# Fitting a helical minibinder to ribosomal protein S3AE

How do you bind a surface where greasy side chains lie among charged ones? This site on ribosomal protein S3AE from Pseudomonadota mixes leucine and methionine with arginines and acidic residues, across both helices and loops. A binder has to cover nonpolar surface while compensating any polar groups it takes out of water.

The target sequence, which may be one domain of the protein: MTAPFPIRKECPPGACICERERLLQDIDADLRVLQLTLQEEKRLVERLENLVDLADLERMQARLHAQLGITLRIAPSLNEVRSMRGIGIVVDEQSGLCRKTRQAIPAAIRRSLEQRPEIAYAILNGNDLLRDA

The starting design, a 76-residue minibinder: PNLPGETEEERIKREMKIILRHMLYQALKEQFLRQVGHTERLHELGEPPTEEEKEIDRAIAILIAILKAMLAILAQ

This is the structural model for those sequences.
């Protein structure tokens, strides 16, 4: 059974664990990630490369979850030096979400942090209320 | 066509749920991408959304609400 509307093409063998065919057979599956075409994914990645402040990152995080069903987690690592490299940026695994996409989103956000380090500093300061001291 | 053991009424309900869910997901995706575009134009060109664009955004929000309500009714 095929979806009534366009969905993204099948990934190359070994490229992801998306379980595309199983999801298309499951009437209750959340197909939102499969409906994001490659061109639309490119626009998403470009948007995340150009974040303007921490509020912008938080809005995108919330919208990714609410509108696309993608869970983005961002927090300083408890086991690393508090620095830009110690900020964890992870997209949760989920059926239908290709490995390439799951890796591209954190990479784009990290590029934004590199271009605008004040965002990274805001993340670190928000998790340590004593930092101003 | 019907699945094995499925009545015509059950088939119609199943197909309606699939279509409505797909429409909801497409509307959510459209809302997301329009928000991306509004932010891009504002940041790069200083251009806020026009009144026409705001009306389209409002219409999409209403459509999403209607689709959610219809899916909730079918879940009964």
């Amino acid at each position: 059974m095929t979806a009534p509307f366009p969905i993204r093409k099948e990934c190359p063998p070994g490229a992801c664990i998306c379980e595309r065919e199983r999801l298309l057979q499951d009437i209750d599956a959340d197909l939102r990630v499969l409906q994001l075409t490659l061109q639309e994914e490119k626009r998403l990645v470009e948007r995340l490369e150009n974040l303007v402040d921490l509020a912008d990152l938080e809005r995108m995080q919330a919208r990714l979850h609410a509108q696309l069903g993608i869970t983005l987690r961002i927090a300083p690592s408890l086991n690393e030096v508090r620095s830009m490299r110690g900020i964890g940026i992870v997209v949760d695994e989920q059926s239908g979400l290709c490995r390439k996409t799951r890796q591209a989103i954190p990479a784009a956000i990290r590029r934004s942090l590199e271009q605008r380090p004040e965002i990274a500093y805001a993340i670190l300061n928000g998790n340590d209320l004593l930092r101003d001291a | 066509p019907n699945l094995p053991g499925e009545t015509e009424e059950e088939r119609i309900k199943r197909e309606m749920k699939i279509i409505l869910r797909h429409m909801l997901y497409q509307a959510l995706k459209e809302q997301f991408l329009r928000q991306v575009g509004h932010t891009e134009r504002l940041h790069e060109l200083g251009e806020p959304p026009t009144e026409e664009e705001k009306e389209i955004d409002r219409a999409i929000a209403i459509l999403i609400a209607i689709l959610k309500a219809m899916l909730a009714i079918l879940a009964q």

All structures and outcomes here are computed predictions, and none comes from an experiment. Each variant is made from the best design so far and compared with it, and every changed position lies in the binder's first helix.

## 1. Arg21 to Leu and Thr39 to Asp

With Arg21 changed to Leu and Thr39 to Asp, the modelled interface deteriorates sharply. Binder Arg21 normally forms a salt bridge with target Asp28 and a hydrogen bond to the Ile27 backbone, while Thr39 rests against target Arg47. The variant cannot be placed reliably, and the pairing leaves the responsible change unclear.

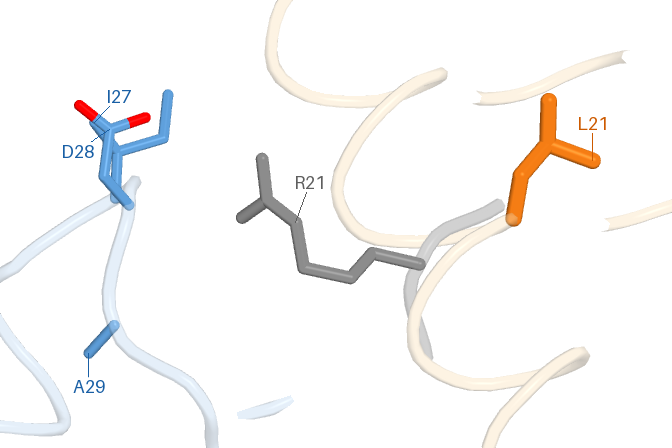
Arg21 to Leu, overlaid on the earlier pose near target Ile27 and Asp28, with the old side chain gray, the new one orange and target residues blue. Each close-up shows one of several predicted models, with close polar atoms joined by dashes; a bond that most other predictions lack is treated as absent in the text.

## 2. His22 to Asp

Changing His22 to Asp leaves computed binding about level. Both side chains lie against target Pro4 and Phe5, which suggests that this loop contact does not need the histidine ring. The change is not kept.

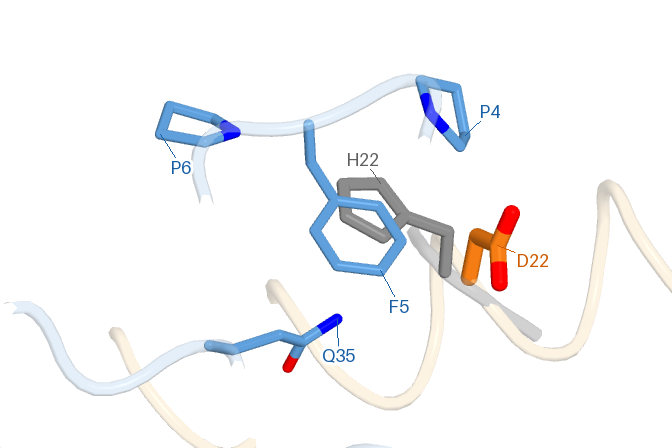
His22 to Asp beside target Pro4, Phe5 and Gln35.

## 3. Tyr25 to Arg and Gln35 to Asn

The combination of Tyr25 to Arg and Gln35 to Asn badly underperforms in silico. Originally, binder Tyr25 touches target Asp30 and Arg32, and binder Gln35 hydrogen-bonds to target Arg63 and Gln67. No dependable pose emerges. Repulsion from Arg32 or the shorter amide's reach could each contribute.

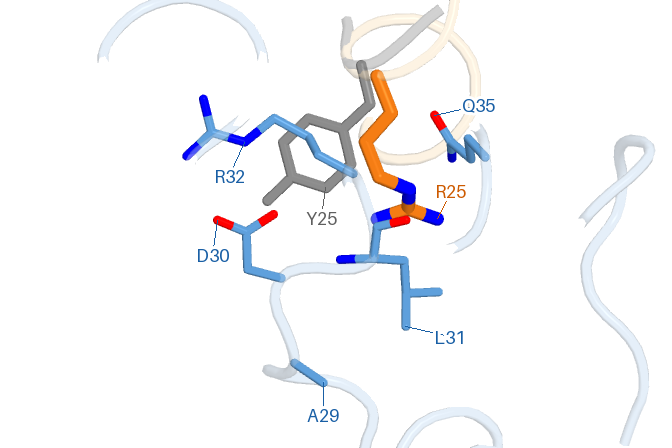
Tyr25 to Arg, overlaid on the earlier pose near target Asp30 and Arg32.

## 4. Lys29 to Asn

When Lys29 becomes Asn, the modelled interaction gets much weaker. The lysine extends along target Leu36 and Leu68, pairs with target Glu40 and hydrogen-bonds to the backbone of target Gln35. Short, neutral asparagine probably cannot cover those roles, and the binder's placement becomes uncertain.

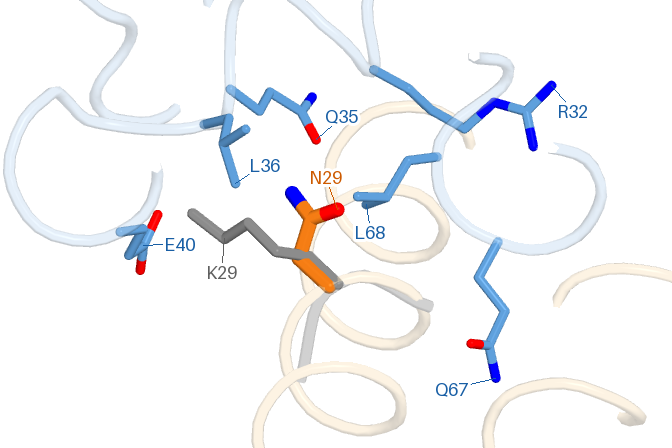
Lys29 to Asn, overlaid on the earlier pose near target Gln35, Leu36 and Glu40.

## 5. Val36 to Ala

Computed binding goes down steeply when Val36 is trimmed to Ala. Valine sits against target Arg47, whose side chain offers a hydrocarbon stem as well as a charge. Losing that nonpolar contact may explain why the variant finds no convincing fit.

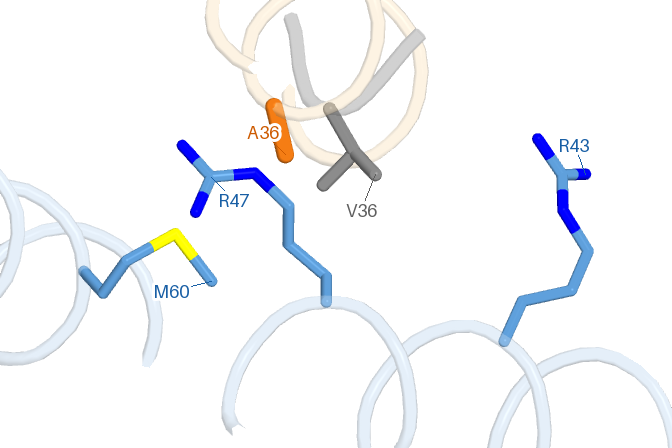
Val36 to Ala beside target Arg43, Arg47 and Met60.

## 6. Arg14 to Glu

Arg14 to Glu is expected to reduce affinity greatly. The arginine only grazes target Ile27, so direct contacts do not explain the loss of a reliable pose. One possibility is that a negative charge is unwelcome near the target loop carrying Asp28 and Asp30.

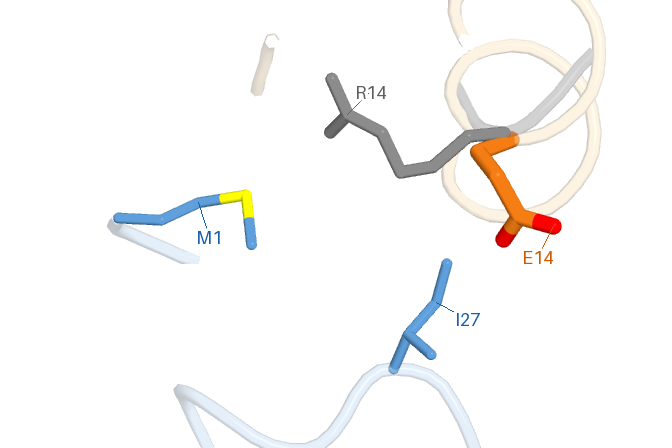
Arg14 to Glu, overlaid on the earlier pose near target Met1 and Ile27.

## 7. Arg21 to Leu and His22 to Leu

Changing both Arg21 and His22 to Leu makes the modelled interaction far weaker, with no settled pose. Leucine cannot reproduce the arginine's polar bonds to target Ile27 and Asp28, and may fit differently from histidine against target Pro4 and Phe5. Arg21 to Leu is shared with variant 1, making it a suspect, though it is not tested alone.

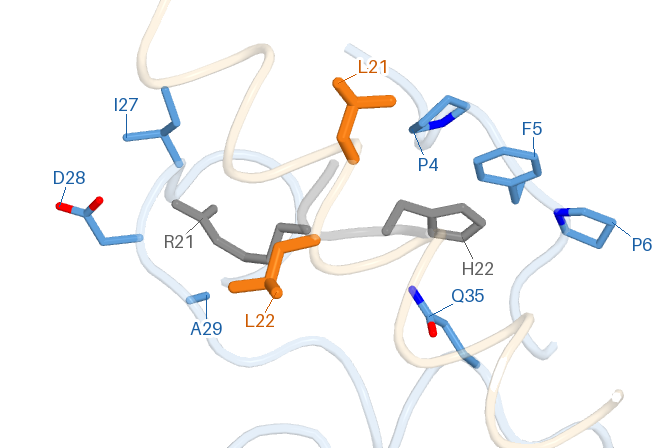
Arg21 to Leu and His22 to Leu, overlaid on the earlier pose near target Pro4, Phe5, Ile27 and Asp28.

## 8. Tyr25 to Val

The modelled interface deteriorates severely with Tyr25 changed to Val. Tyrosine lies against target Asp30 and Arg32, whereas the valine variant has no trustworthy placement. Valine branches right next to the backbone, which may suit both the helix and this contact poorly.

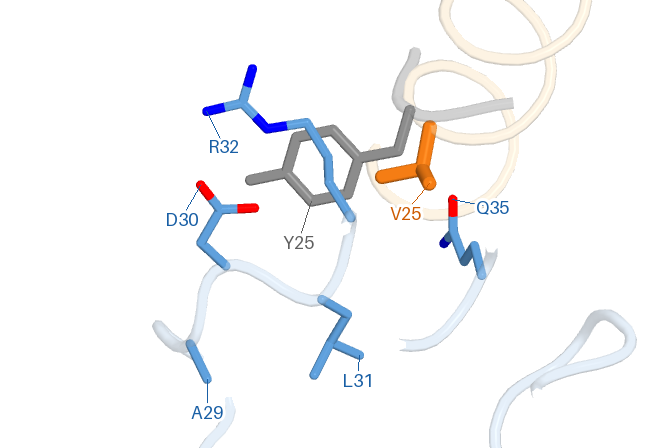
Tyr25 to Val, overlaid on the earlier pose near target Asp30, Leu31 and Arg32.

## 9. Arg21 to Lys

Arg21 to Lys performs about the same in silico and is not adopted. Lysine merely brushes target Ile27 and Asp28, and binder Tyr25 loses contact with target Asp30. The arginine's specific bonds therefore seem dispensable, at least while a positive charge remains near this acidic loop.

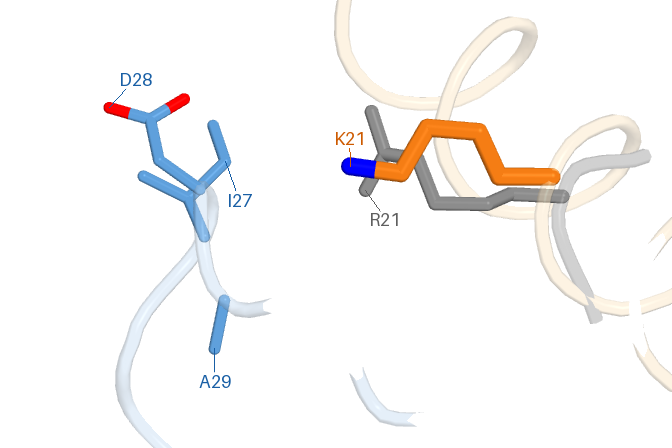
Arg21 to Lys beside target Ile27, Asp28 and Ala29.

## 10. Glu40 to Lys

Switching binder Glu40 to Lys sends computed binding far down. The glutamate forms a salt bridge with target Arg43. Lysine would replace that attraction with repulsion, a likely reason the complex can no longer be modelled with confidence.

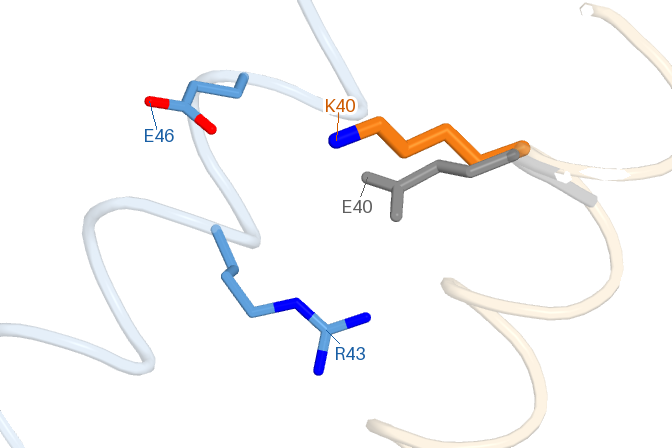
Binder Glu40 to Lys, overlaid on the earlier pose near target Arg43 and Glu46.

## 11. Arg21 to Ile and Leu28 to Lys

Together, Arg21 to Ile and Leu28 to Lys are expected to reduce affinity drastically. One removes the charge facing target Asp28, and the other adds a charge where leucine meets target Gln67. The resulting pose is uncertain, and the two effects cannot be separated.

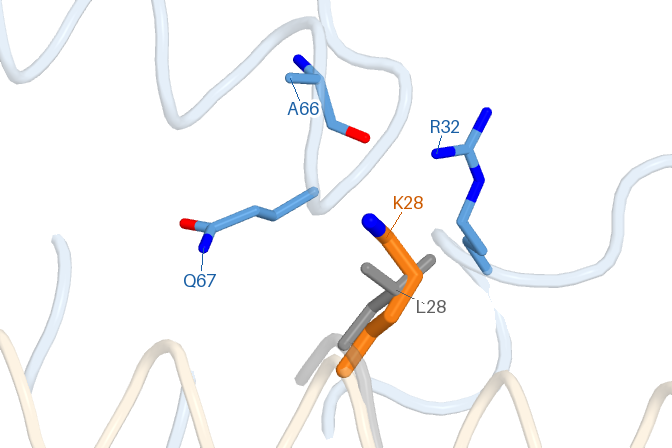
Leu28 to Lys, overlaid on the earlier pose near target Arg32, Ala66 and Gln67.

## 12. Glu15 to Met and Leu33 to Trp

With Glu15 changed to Met and Leu33 to Trp, the modelled interface improves. Leu33 touches only target Glu40, but tryptophan also reaches target Arg43 and Leu44, and its ring NH supplies a hydrogen bond to that glutamate. Elsewhere, binder Gln26 gains a hydrogen bond to target Gln35, Val36 meets target Met60, and binder Glu40 takes over from Thr39 against target Arg47.

Position 15 makes no steady target contact before or after, so tryptophan is the likelier contributor, although neither change is isolated. Both are carried forward.

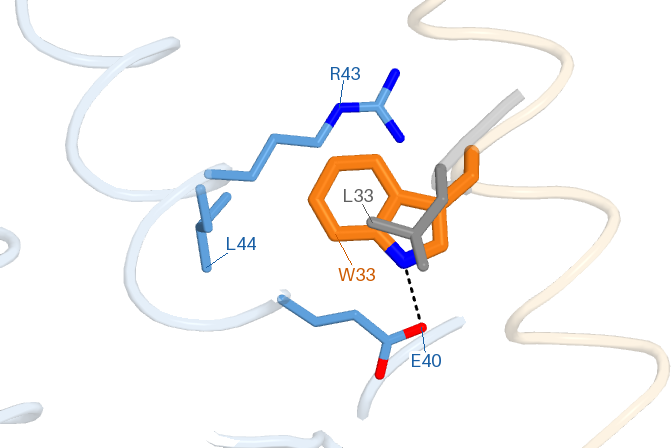
Leu33 to Trp beside target Glu40, Arg43 and Leu44.

## 13. Phe32 to Arg

Phe32 to Arg underperforms in silico by a wide margin. The phenyl ring nestles among target Leu44, Met60, Arg63, Leu64, Gln67 and Leu68. Arginine would bury a charge in this largely hydrophobic pocket, beside another arginine, which plausibly explains why no credible pose remains.

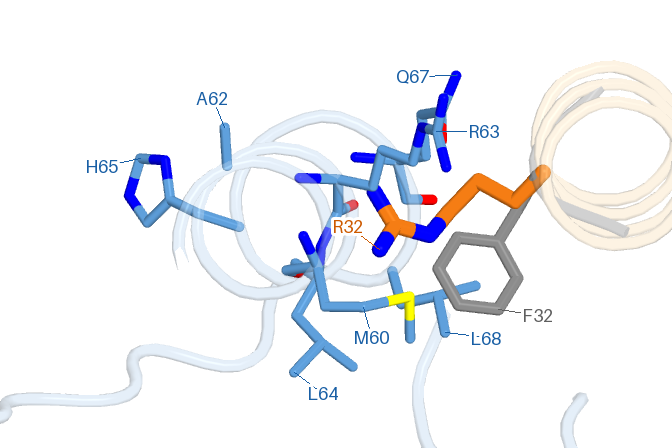
Phe32 to Arg, overlaid on the earlier pose near target Met60, Arg63, Leu64 and Leu68.

## 14. Lys29 to Arg

Predicted affinity hardly moves when Lys29 becomes Arg. The backbone hydrogen bond to target Gln35 and the salt bridge with target Glu40 survive, while contact with target Leu36 and Leu68 fades. Binder Thr39 regains target Arg47, but His22 and Tyr25 lose some contacts. Either long, positive side chain seems to serve, and lysine stays.

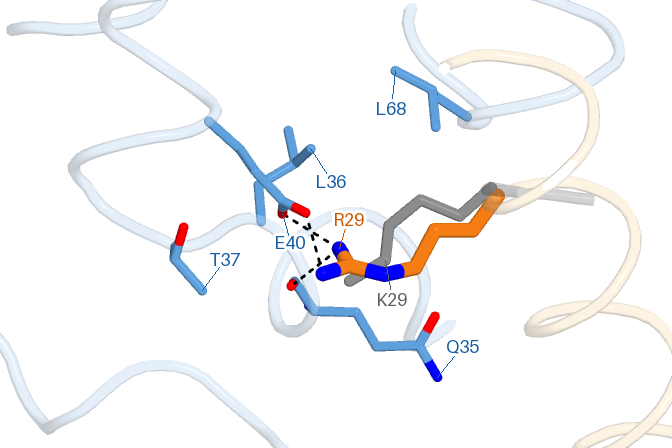
Lys29 to Arg beside target Gln35, Leu36, Glu40 and Leu68.

## 15. Thr39 to Asp

Computed binding goes up with Thr39 to Asp alone. Threonine only skims this part of the target, whereas aspartate forms salt bridges with target Arg59 and Arg63, apparently outweighing the like charge of nearby target Asp56. The change joins the best design so far.

This also points toward Arg21 to Leu as the trouble in variant 1, although the backgrounds differ. A useful change can be hidden by its partner.

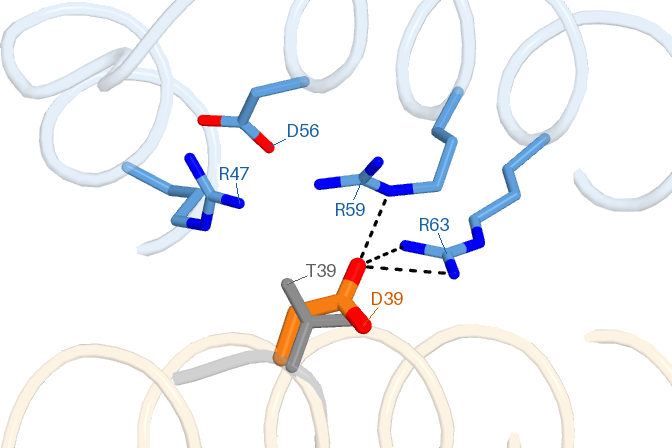
Thr39 to Asp beside target Arg47, Asp56, Arg59 and Arg63.

## 16. Glu40 to Asp

Shortening binder Glu40 to Asp leaves the modelled interaction about as strong. Aspartate loses the salt bridge with target Arg43 but still touches and pairs with target Arg47. Given the lysine result, charge appears to matter more than length here. Glutamate is retained.

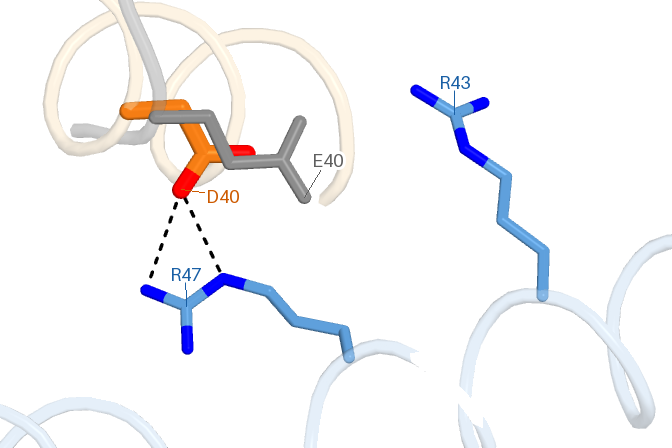
Binder Glu40 to Asp beside target Arg43 and Arg47.

## 17. Tyr25 to Asn and Asp39 to Glu

The variant combining Tyr25 to Asn with Asp39 to Glu roughly ties in silico. Asparagine keeps contact with target Arg32 but gives up target Leu31 and Gln35. Glu39 adds a salt bridge to target Arg47, while binder Glu40 loses its own to that residue. Trp33 also loses its hydrogen bond, and binder Gln31 fits less closely against target Gln67.

Gains and losses may cancel, but a ring at position 25 is evidently not essential in this setting. Neither change is kept.

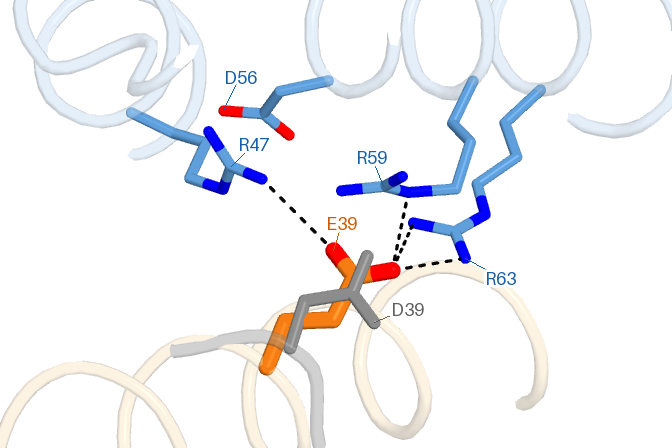
Asp39 to Glu beside target Arg47, Asp56, Arg59 and Arg63.

## 18. Arg14 to Lys and Tyr25 to Phe

Computed binding holds steady with Arg14 changed to Lys and Tyr25 to Phe. Lysine still meets target Ile27, and phenylalanine still covers target Leu31, Arg32 and Gln35, suggesting that the hydroxyl adds little. Binder Lys17 takes over the salt bridge to target Asp28 from Arg21, which gains a hydrogen bond to the backbone of target Ala29. The best design so far stands.

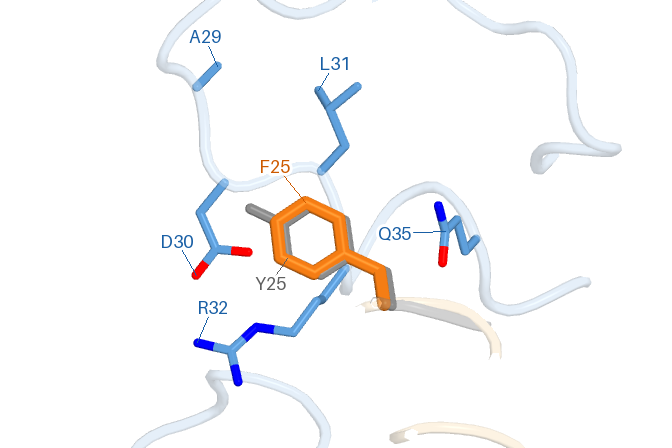
Tyr25 to Phe beside target Leu31, Arg32 and Gln35.

## 19. Lys29 to Arg and Trp33 to Phe

Lys29 to Arg with Trp33 to Phe is expected to leave affinity about unchanged. Arginine preserves the lysine's contacts. Phenylalanine touches target Leu36, Glu40 and Arg43, but lacks tryptophan's hydrogen bond and its contact with target Leu44. Binder Asp39 gains a salt bridge with target Arg47, Tyr25 shifts toward target Asp30, and Gln26 loses its hydrogen bond. These trades may balance, and neither change is carried forward.

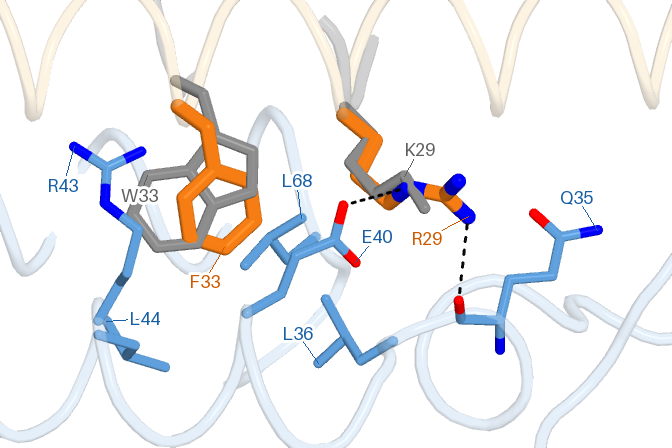
Lys29 to Arg and Trp33 to Phe beside target Gln35, Leu36, Glu40, Arg43 and Leu44.

## The resulting design

The overall best is variant 15, which carries Glu15 to Met, Leu33 to Trp and Thr39 to Asp. It far outperforms the starting design in silico, and its interface is predicted with confidence.

Its sequence: PNLPGETEEERIKRMMKIILRHMLYQALKEQFWRQVGHDERLHELGEPPTEEEKEIDRAIAILIAILKAMLAILAQ

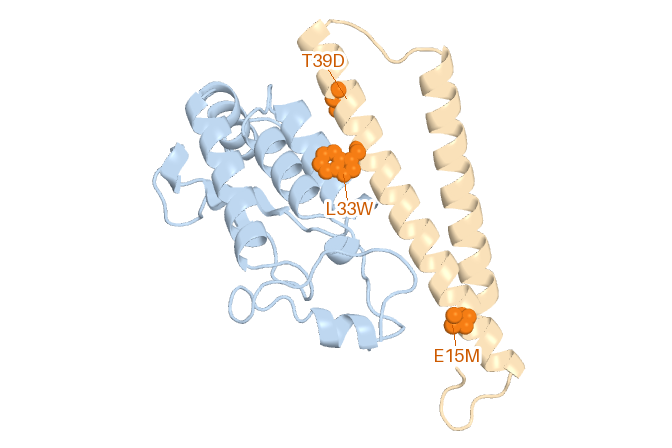
The final complex, with the target pale blue, the binder pale orange and the side chains that differ from the start as orange spheres.

## What this target wants from a binder

The predictions favor a helix with a nonpolar center and well-matched charges around it. Binder Phe32 fills the pocket around target Leu44, Met60, Leu64 and Leu68, with Val36 alongside. An aromatic residue at position 33 appears to extend that surface.

Around this center, the models favor a long, positive side chain at binder position 29, facing target Glu40, and acidic residues at binder positions 39 and 40, facing target Arg43, Arg47, Arg59 and Arg63. Arginine or lysine suits binder positions 14 and 21, near the target's acidic loop. Position 22 tolerates Asp, and position 25 accepts Phe or Asn in the combinations tried.

The predictions argue against reversing the charge at binder positions 14 or 40, putting arginine in the Phe32 pocket, shortening Lys29 to Asn or Val36 to Ala, and placing valine at position 25. Nonpolar replacements for Arg21 also look risky, though they appear only in paired changes.